A nanobody against ribonuclease P protein component 4

The target is ribonuclease P protein component 4 from Euryarchaeota, a subunit of the enzyme that trims the 5′ ends of precursor tRNAs. The site combines a few β-strands with nearby loops and part of a helix, mixing hydrophobic side chains with arginines.

Target sequence: MSLARERIERLFELADEVHGDDPERATRYVERAREISTSERVRIPSHLKRRFCGSCGAHLVPGDNARVRLRPQDEHVVVRCLDCGATERYGYG

Starting nanobody: QLQLVESGGGLVQAGGSMRLSCAASRNIVNFYVGWHRQAPGKQRELVAKIEDGEITYADSVKGRFTISRDNTKNTVYLQMNSLKVEDTAVYYCAALDVSTLEIYWGQGTQVTVSS

This is the structural model for those sequences.
Amino acid sequence: MSLARERIERLFELADEVHGDDPERATRYVERAREISTSERVRIPSHLKRRFCGSCGAHLVPGDNARVRLRPQDEHVVVRCLDCGATERYGYG
Amino acid sequence: QLQLVESGGGLVQAGGSMRLSCAASRNIVNFYVGWHRQAPGKQRELVAKIEDGEITYADSVKGRFTISRDNTKNTVYLQMNSLKVEDTAVYYCAALDVSTLEIYWGQGTQVTVSS
């Protein structure tokens, strides 16, 4: 595991910890993780990519600012960012 | 990881009732849960789901089937009443971890409705 990967993962952990009290700070931690990803050319793992909005960059917490629904006819999970209204679709598995 | 084990399937006469159970290997309180089914030669289809406490049923089962969950037993149920031959299928339990968006499936239990 690279140092950059560790930093990215820790920033998402920090975002999760602070989101309830300070969602704007949670978003700034995610922004920092994305900057590290770009500068170090380290991919953000797919399970962490699902924790922010690809459109507005907000840190997402299902049941708070993200609405998650299963769409079985298409074999997708749909995530709607309630901050900006954007939707993203993820295939099963 | 999460393991799901369905039970309660079998042979039943049309008009009868049957209750399926799905035991989870750990706490599933923060999971969305559901039942799906696959008849021979057909695609898997949704039967019922619970998402954030919101219950959805397929039109073909509304009024006849009831999904419920018991978080203290880590178990999901499907009560099936007024069964029809077209309900014959393999029934699968599903659980979605909303934080990782990973979906888990059981191995399935056969339900056969005879006329």
């Amino acid at each position: 595991m690279s140092l950059a990967r560790e930093r990215i993962e820790r920033l998402f952990e920090l975002a999760d910890e602070v989101h309830g009290d300070d969602p704007e700070r949670a978003t700034r931690y995610v922004e920092r993780a994305r900057e590290i990803s770009t500068s170090e050319r380290v991919r953000i793992p797919s399970h962490l990519k699902r924790r922010f909005c690809g459109s507005c960059g907000a840190h997402l917490v299902p049941g708070d600012n993200a609405r998650v629904r299963l769409r079985p006819q298409d074999e997708h999970v749909v995530v709607r960012c309630l901050d900006c209204g954007a939707t993203e679709r993820y295939g099963y598995g | 990881q999460l393991q799901l084990v369905e039970s309660g399937g079998g042979l039943v006469q049309a008009g009868g009732s049957m209750r399926l159970s799905c035991a989870a290997s750990r706490n599933i309180v923060n999971f969305y849960v559901g039942w799906h089914r696959q008849a021979p030669g057909k695609q898997r289809e949704l039967v019922a789901k619970i998402e954030d406490g919101e219950i959805t049923y397929a039109d073909s089962v509304k009024g006849r089937f009831t999904i419920s969950r018991d978080n203290t037993k880590n178990t999901v149920y499907l009560q099936m009443n007024s069964l029809k031959v077209e309900d014959t299928a393999v029934y699968y339990c599903a659980a979605l971890d909303v934080s990782t968006l990973e979906i888990y499936w059981g191995q399935g239990t056969q339900v056969t409705v005879s006329s």

All structures and binding effects here are computed, and none of these binders has been made or tested. Numbering is sequential along each chain and follows no antibody scheme. Each mutant of the nanobody is built from, and compared with, the best design so far.

1. Introducing Glu51Leu into the binder sharply lowers its predicted affinity. In CDR2, Glu51 lies against target Arg69, forms a salt bridge with it and hydrogen-bonds to the backbone of target Leu70. A leucine side chain can make neither polar interaction, which may be why the mutant has no reliable placement on the target.

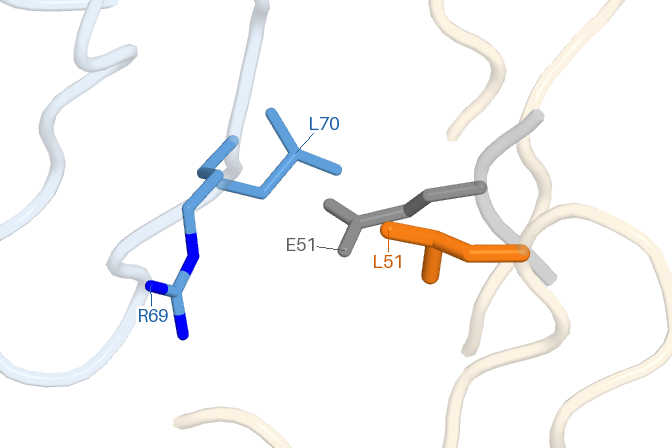
Glu51Leu beside target Arg69 and Leu70, with the old side chain gray, the new one orange and target residues blue. The close-ups each come from a single predicted structure, whose polar contacts are dashed; the description keeps to bonds found in a majority of the models.

2. Incorporating Glu51Leu and Glu54Asp is expected to reduce affinity greatly. Both CDR2 glutamates pair with target Arg69 in the starting design. Aspartate keeps the charge at 54 on a shorter arm, but does not rescue the leucine at 51, and again no convincing complex emerges.

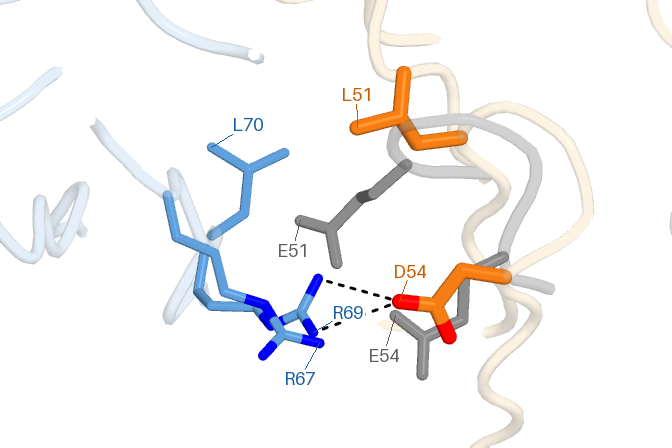
Glu51Leu and Glu54Asp with target Arg67, Arg69 and Leu70.

3. Glu51Trp severely weakens modelled binding. An indole could in principle stack on target Arg69, yet this mutant cannot be placed with confidence. I suspect that extra surface is a poor substitute for the carboxylate.

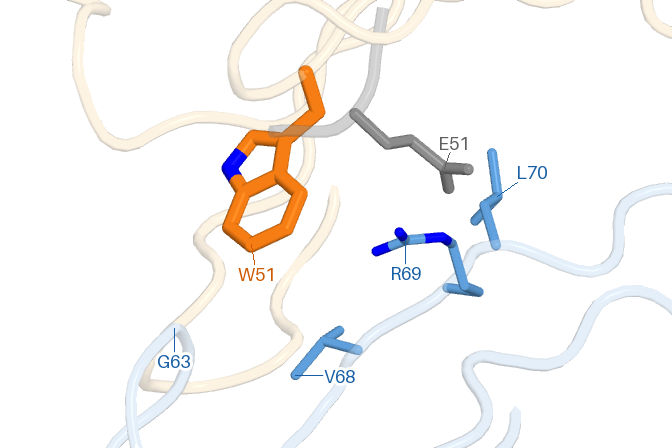
Glu51Trp laid onto the earlier design's pose, with target Gly63, Val68, Arg69 and Leu70.

4. From what the model says, combining Tyr32Trp, Glu51Arg and Leu101Tyr likely diminishes binding a great deal. Tyr32 in CDR1 rests on target Val68, while Leu101 in CDR3 nestles among target Arg50, Val68, Val77, Val79 and Tyr90. The mutations enlarge both and put a positive charge opposite target Arg69. Crowding and repulsion are plausible, but there is no dependable structure to inspect.

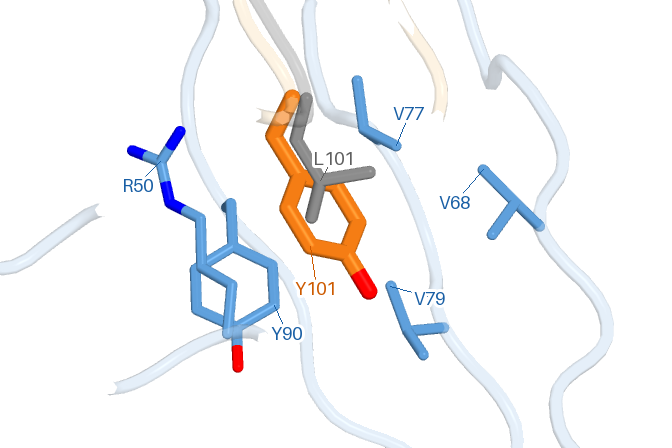
Leu101Tyr laid onto the earlier design's pose, among target Arg50, Val68, Val77, Val79 and Tyr90.

5. The way I see it, Tyr32Gln with Leu101Gln is a large loss for predicted binding. Both original side chains touch target Val68, and without them the binding mode becomes uncertain even though Glu51 remains. Amides are costly to bury against valines, so this surface probably needs nonpolar partners.

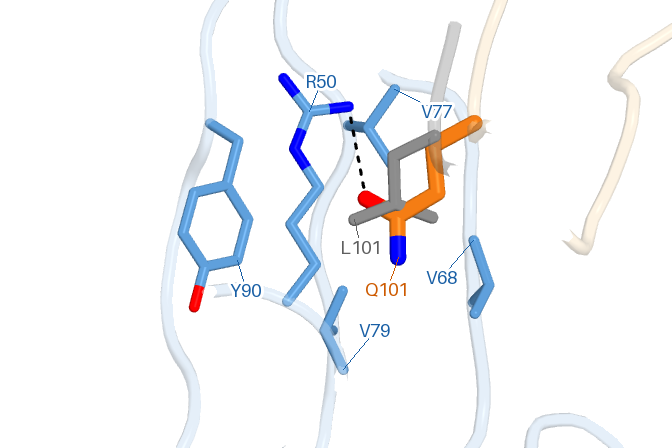
Leu101Gln with target Arg50, Val68, Val77, Val79 and Tyr90.

6. Introducing Phe31Leu raises the binder's predicted affinity, and the mutation is carried forward. Neither side chain at this CDR1 position makes a consistent contact with the target, so the contacts do not explain the gain.

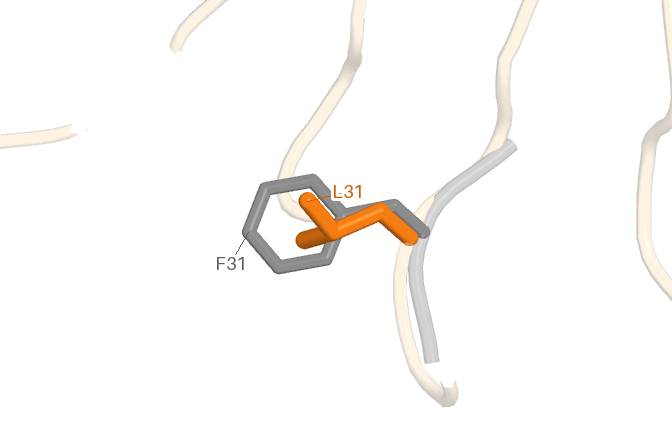
Phe31Leu, with no target residue close enough to draw.

7. Incorporating Lys49Tyr, Glu51Gln and Leu101Ser is predicted to reduce affinity. In CDR2, Tyr49 trades lysine's hydrogen bond to the target Leu70 backbone for packing against target Leu70 and Pro72. Gln51 still bonds to that backbone but gives up the salt bridge. Ser101 loses all of leucine's packing, offering only a main-chain hydrogen bond to target Arg50. The lost charge and hydrophobic burial probably outweigh the new contacts, though their shares cannot be separated.

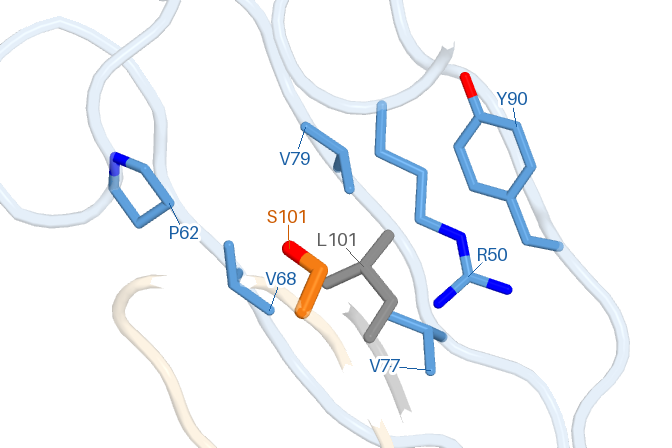
Leu101Ser with target Arg50, Pro62, Val68, Val77, Val79 and Tyr90.

8. Tyr32Pro greatly weakens computed binding. The aromatic ring that lay on target Val68 is gone, and no trustworthy complex remains. Proline also constrains the backbone and removes an amide hydrogen, so the damage may extend to the shape of CDR1.

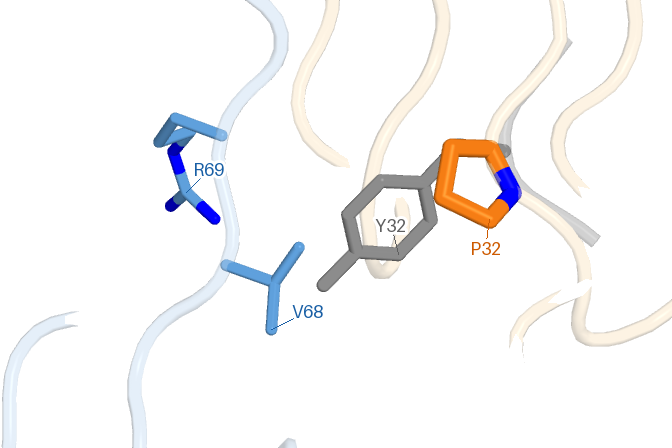
Tyr32Pro laid onto the earlier design's pose, beside target Val68 and Arg69.

9. According to the model, Glu102Leu with Ile103Leu likely enhances binding, and both CDR3 mutations are kept. Glu102 had no regular partner, whereas Leu102 leans on target His47. Leu103 retains isoleucine's contacts with target Leu70 and Tyr92. Elsewhere, binder Leu31 reaches target Pro62, binder Leu96 gains target Val68, and binder Tyr32 shifts from there to target Leu70. The Lys49 hydrogen bond and Glu51 salt bridge both lapse, which suggests that the binder's better packing more than pays for them.

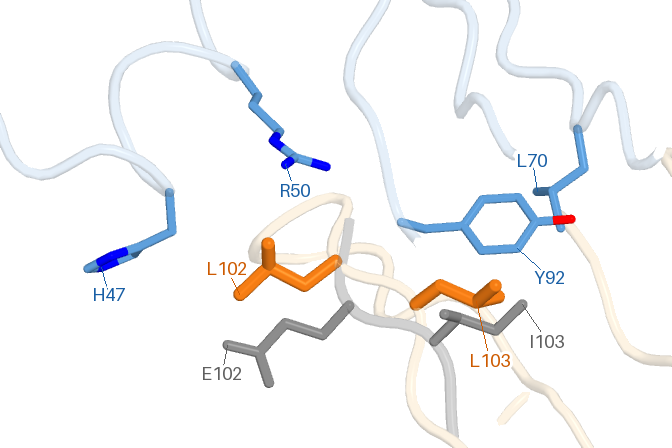
Glu102Leu and Ile103Leu with target His47, Arg50, Leu70 and Tyr92.

10. I read Tyr32His with Leu96Ala as a heavy loss for predicted binding. Tyr32 covers target Leu70, and Leu96 in CDR3 covers target Val68 and Val77. Both replacements are smaller and less hydrophobic, and the mutant finds no convincing position, perhaps because too little is left to cover these strands.

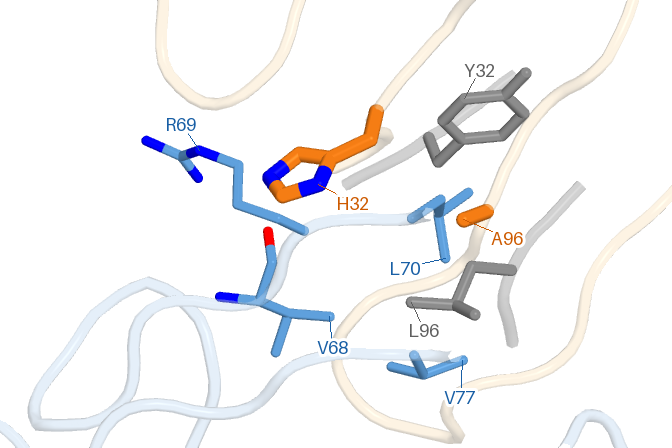
Tyr32His and Leu96Ala with target Val68, Arg69, Leu70 and Val77.

11. Introducing Glu51Gln alone lowers predicted affinity by a wide margin. Glutamine keeps the contact with target Arg69 and the hydrogen bond to the target Leu70 backbone, and adds one to the target Val68 backbone. However, binder Leu31, Tyr32 and Leu96 lose the contacts they acquired in mutant 9. That shift may be the cost, or the negative charge may help near the arginine even without a direct salt bridge.

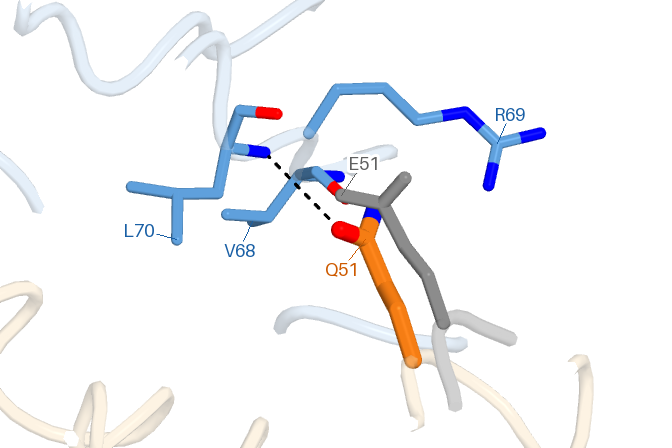
Glu51Gln with target Val68, Arg69 and Leu70.

12. Incorporating Ser99Ile and Leu103Ile is expected to cut affinity steeply. In CDR3, Ser99 hydrogen-bonds through its backbone to target Arg51, which Ile99 only grazes. Ile103 keeps the contacts with target Leu70 and Tyr92 and adds a main-chain hydrogen bond to the latter, while binder Glu51 regains its salt bridge. Since earlier designs accommodate Ile103, I suspect position 99, although the reversion may contribute.

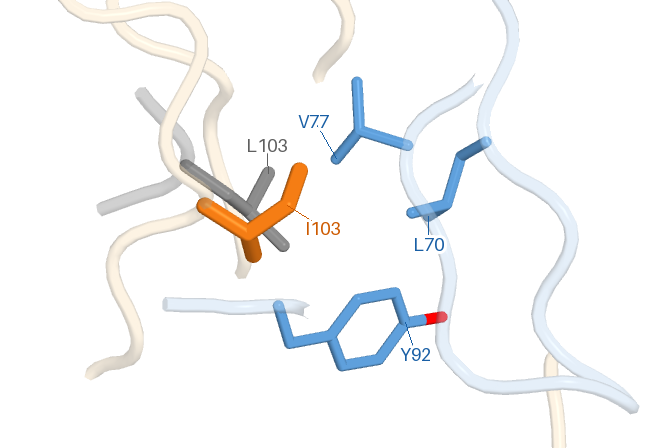
Leu103Ile with target Leu70, Val77 and Tyr92.

13. Leu96Ser drastically weakens modelled binding. Leucine spans target Val68 and Val77, and with a small, polar serine there the complex is no longer well defined. As a lone mutation, this is good evidence that position 96 needs hydrophobic bulk, and it agrees with mutant 10.

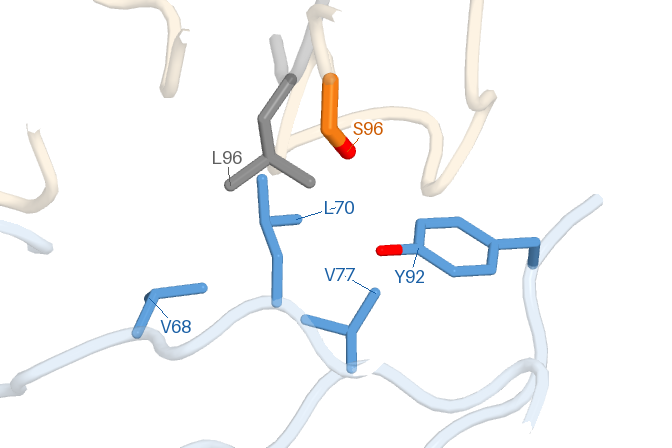
Leu96Ser with target Val68, Leu70, Val77 and Tyr92.

14. From what the model says, combining Asn30Leu, Thr56Asp and Ser99Thr likely enhances binding, and all three join the best design so far. Positions 30 in CDR1 and 56 in CDR2 have no lasting target contact before or after, and Thr99 preserves the backbone bond to target Arg51. The new packing is elsewhere: binder Leu96 meets target Leu70, and binder Val98 meets target Pro62. The benefit looks indirect, and no single mutation can be credited.

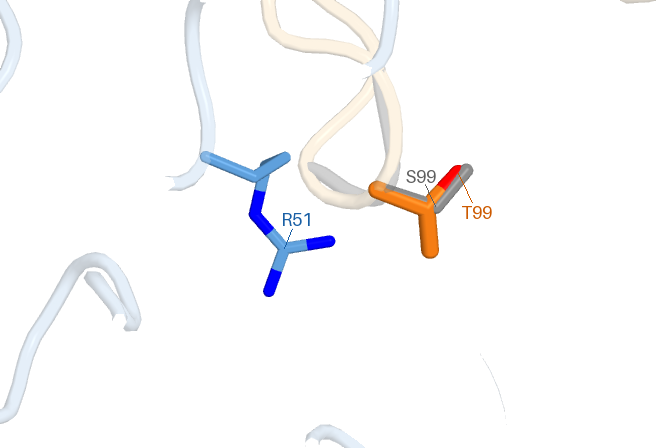
Ser99Thr beside target Arg51.

15. The way I see it, Asp52Leu with Leu102Ile is essentially a non-event for predicted binding, and neither is kept. In CDR2, Leu52 replaces a salt bridge to target Arg69 with packing against the same residue. Ile102 still touches target His47 but loses target Arg50, and binder Leu96 slips off target Val68. Either these contacts are dispensable or the effects cancel.

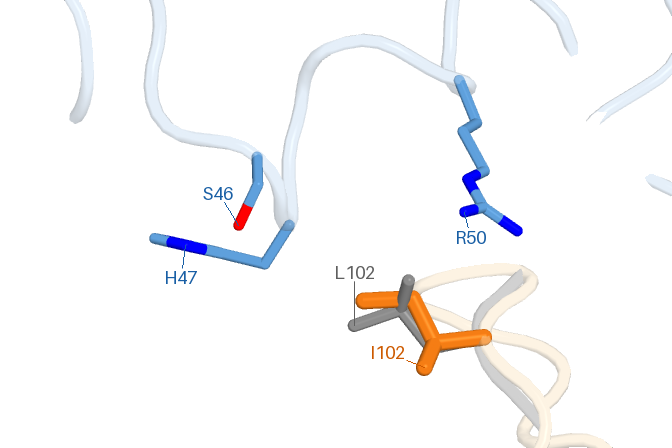
Leu102Ile with target Ser46, His47 and Arg50.

16. Introducing Asp52Glu and Thr100Tyr lowers the binder's computed affinity. Glu52 maintains the salt bridge to target Arg69, and Tyr100 in CDR3 sits against target His47 as threonine did. The unchanged partners offer no explanation for the drop.

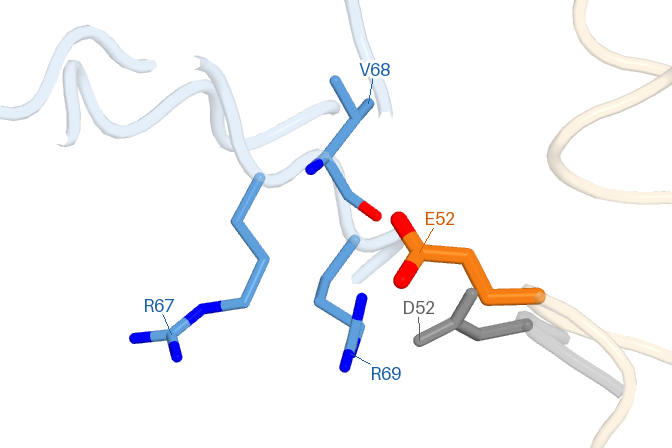
Asp52Glu with target Arg67, Val68 and Arg69.

17. Incorporating Tyr32His, Glu51Ile and Leu101Tyr is predicted to reduce affinity severely. Tyr32 and Glu51 together engage target Arg69 and Leu70, while Leu101 now lies among target Arg50, Arg51, Pro62, Val68 and Val79. No credible arrangement survives their replacement. Losing the glutamate could be enough, judging by the single mutants, so this says little about the other two changes.

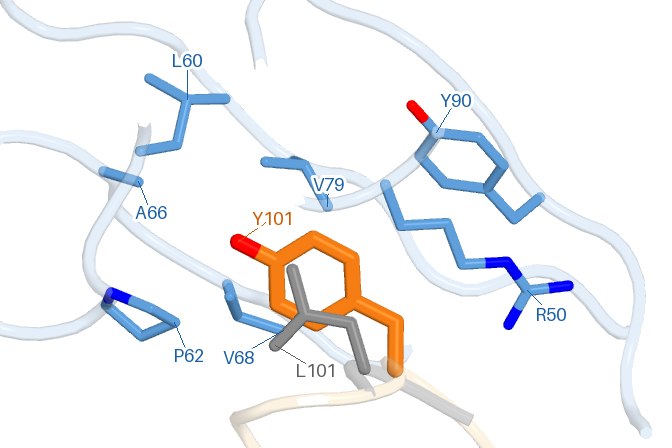
Leu101Tyr with target residues including Arg50, Pro62, Val68 and Val79.

18. Thr100Tyr by itself weakens predicted binding. Tyrosine keeps the contact with target His47, but framework His36 of the binder parts from target Pro72. The larger ring may nudge the nanobody out of position, and this mutation could account for the decline in mutant 16 without Asp52Glu.

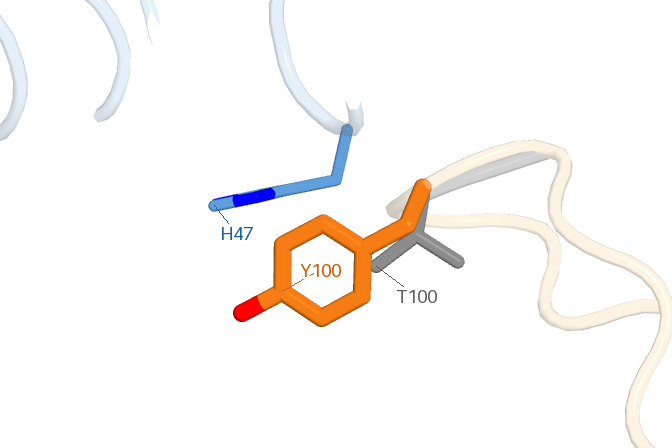
Thr100Tyr beside target His47.

The best design overall is mutant 14, which is predicted to bind far better than the start, with moderate confidence in the modelled interface. It carries Asn30Leu, Phe31Leu, Thr56Asp, Ser99Thr, Glu102Leu and Ile103Leu.

Final sequence: QLQLVESGGGLVQAGGSMRLSCAASRNIVLLYVGWHRQAPGKQRELVAKIEDGEIDYADSVKGRFTISRDNTKNTVYLQMNSLKVEDTAVYYCAALDVTTLLLYWGQGTQVTVSS

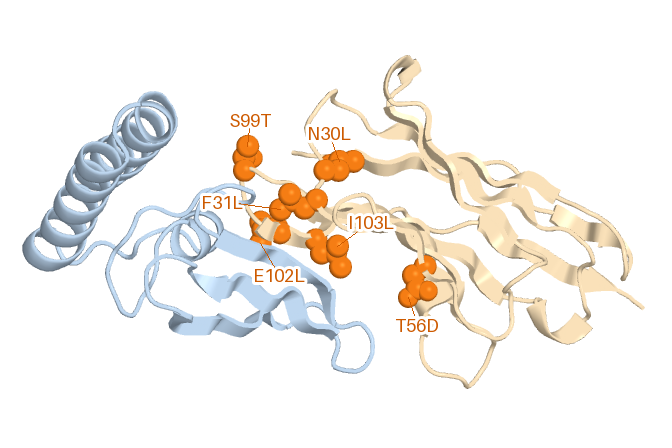
The whole final complex, with the target pale blue, the binder pale orange and side chains that differ from the start as orange spheres.

Against this target, the predictions favor a leucine-rich CDR3. Binder Leu96 covers target Val68, Leu70 and Val77, and binder Leu101 fits between the helical arginines and target Pro62, Val68 and Val79. Binder Leu102 extends the contact to target His47 and Arg50, and Leu103 to target Leu70 and Tyr92. The case is cleanest for position 96, since the others change only in combination. In CDR1, leucine is preferred to phenylalanine at 31, and no mutant replacing Tyr32 holds up.

On the polar side, the predictions favor glutamate at binder position 51, lying along target Arg69 and bonded to the target Leu70 backbone. Binder Asp52 supplies a salt bridge to the same arginine but appears more negotiable. Small hydroxyl-bearing residues suit the stretch facing the helix: serine or threonine at binder position 99, and threonine at 100.

The changes the predictions most clearly disfavor are replacing Glu51, even with glutamine, making 96 small and polar, and placing proline at 32 or tyrosine at 100. Polar or aromatic residues at 101 and isoleucine at 99 also look unpromising, though that evidence comes only from combined mutations.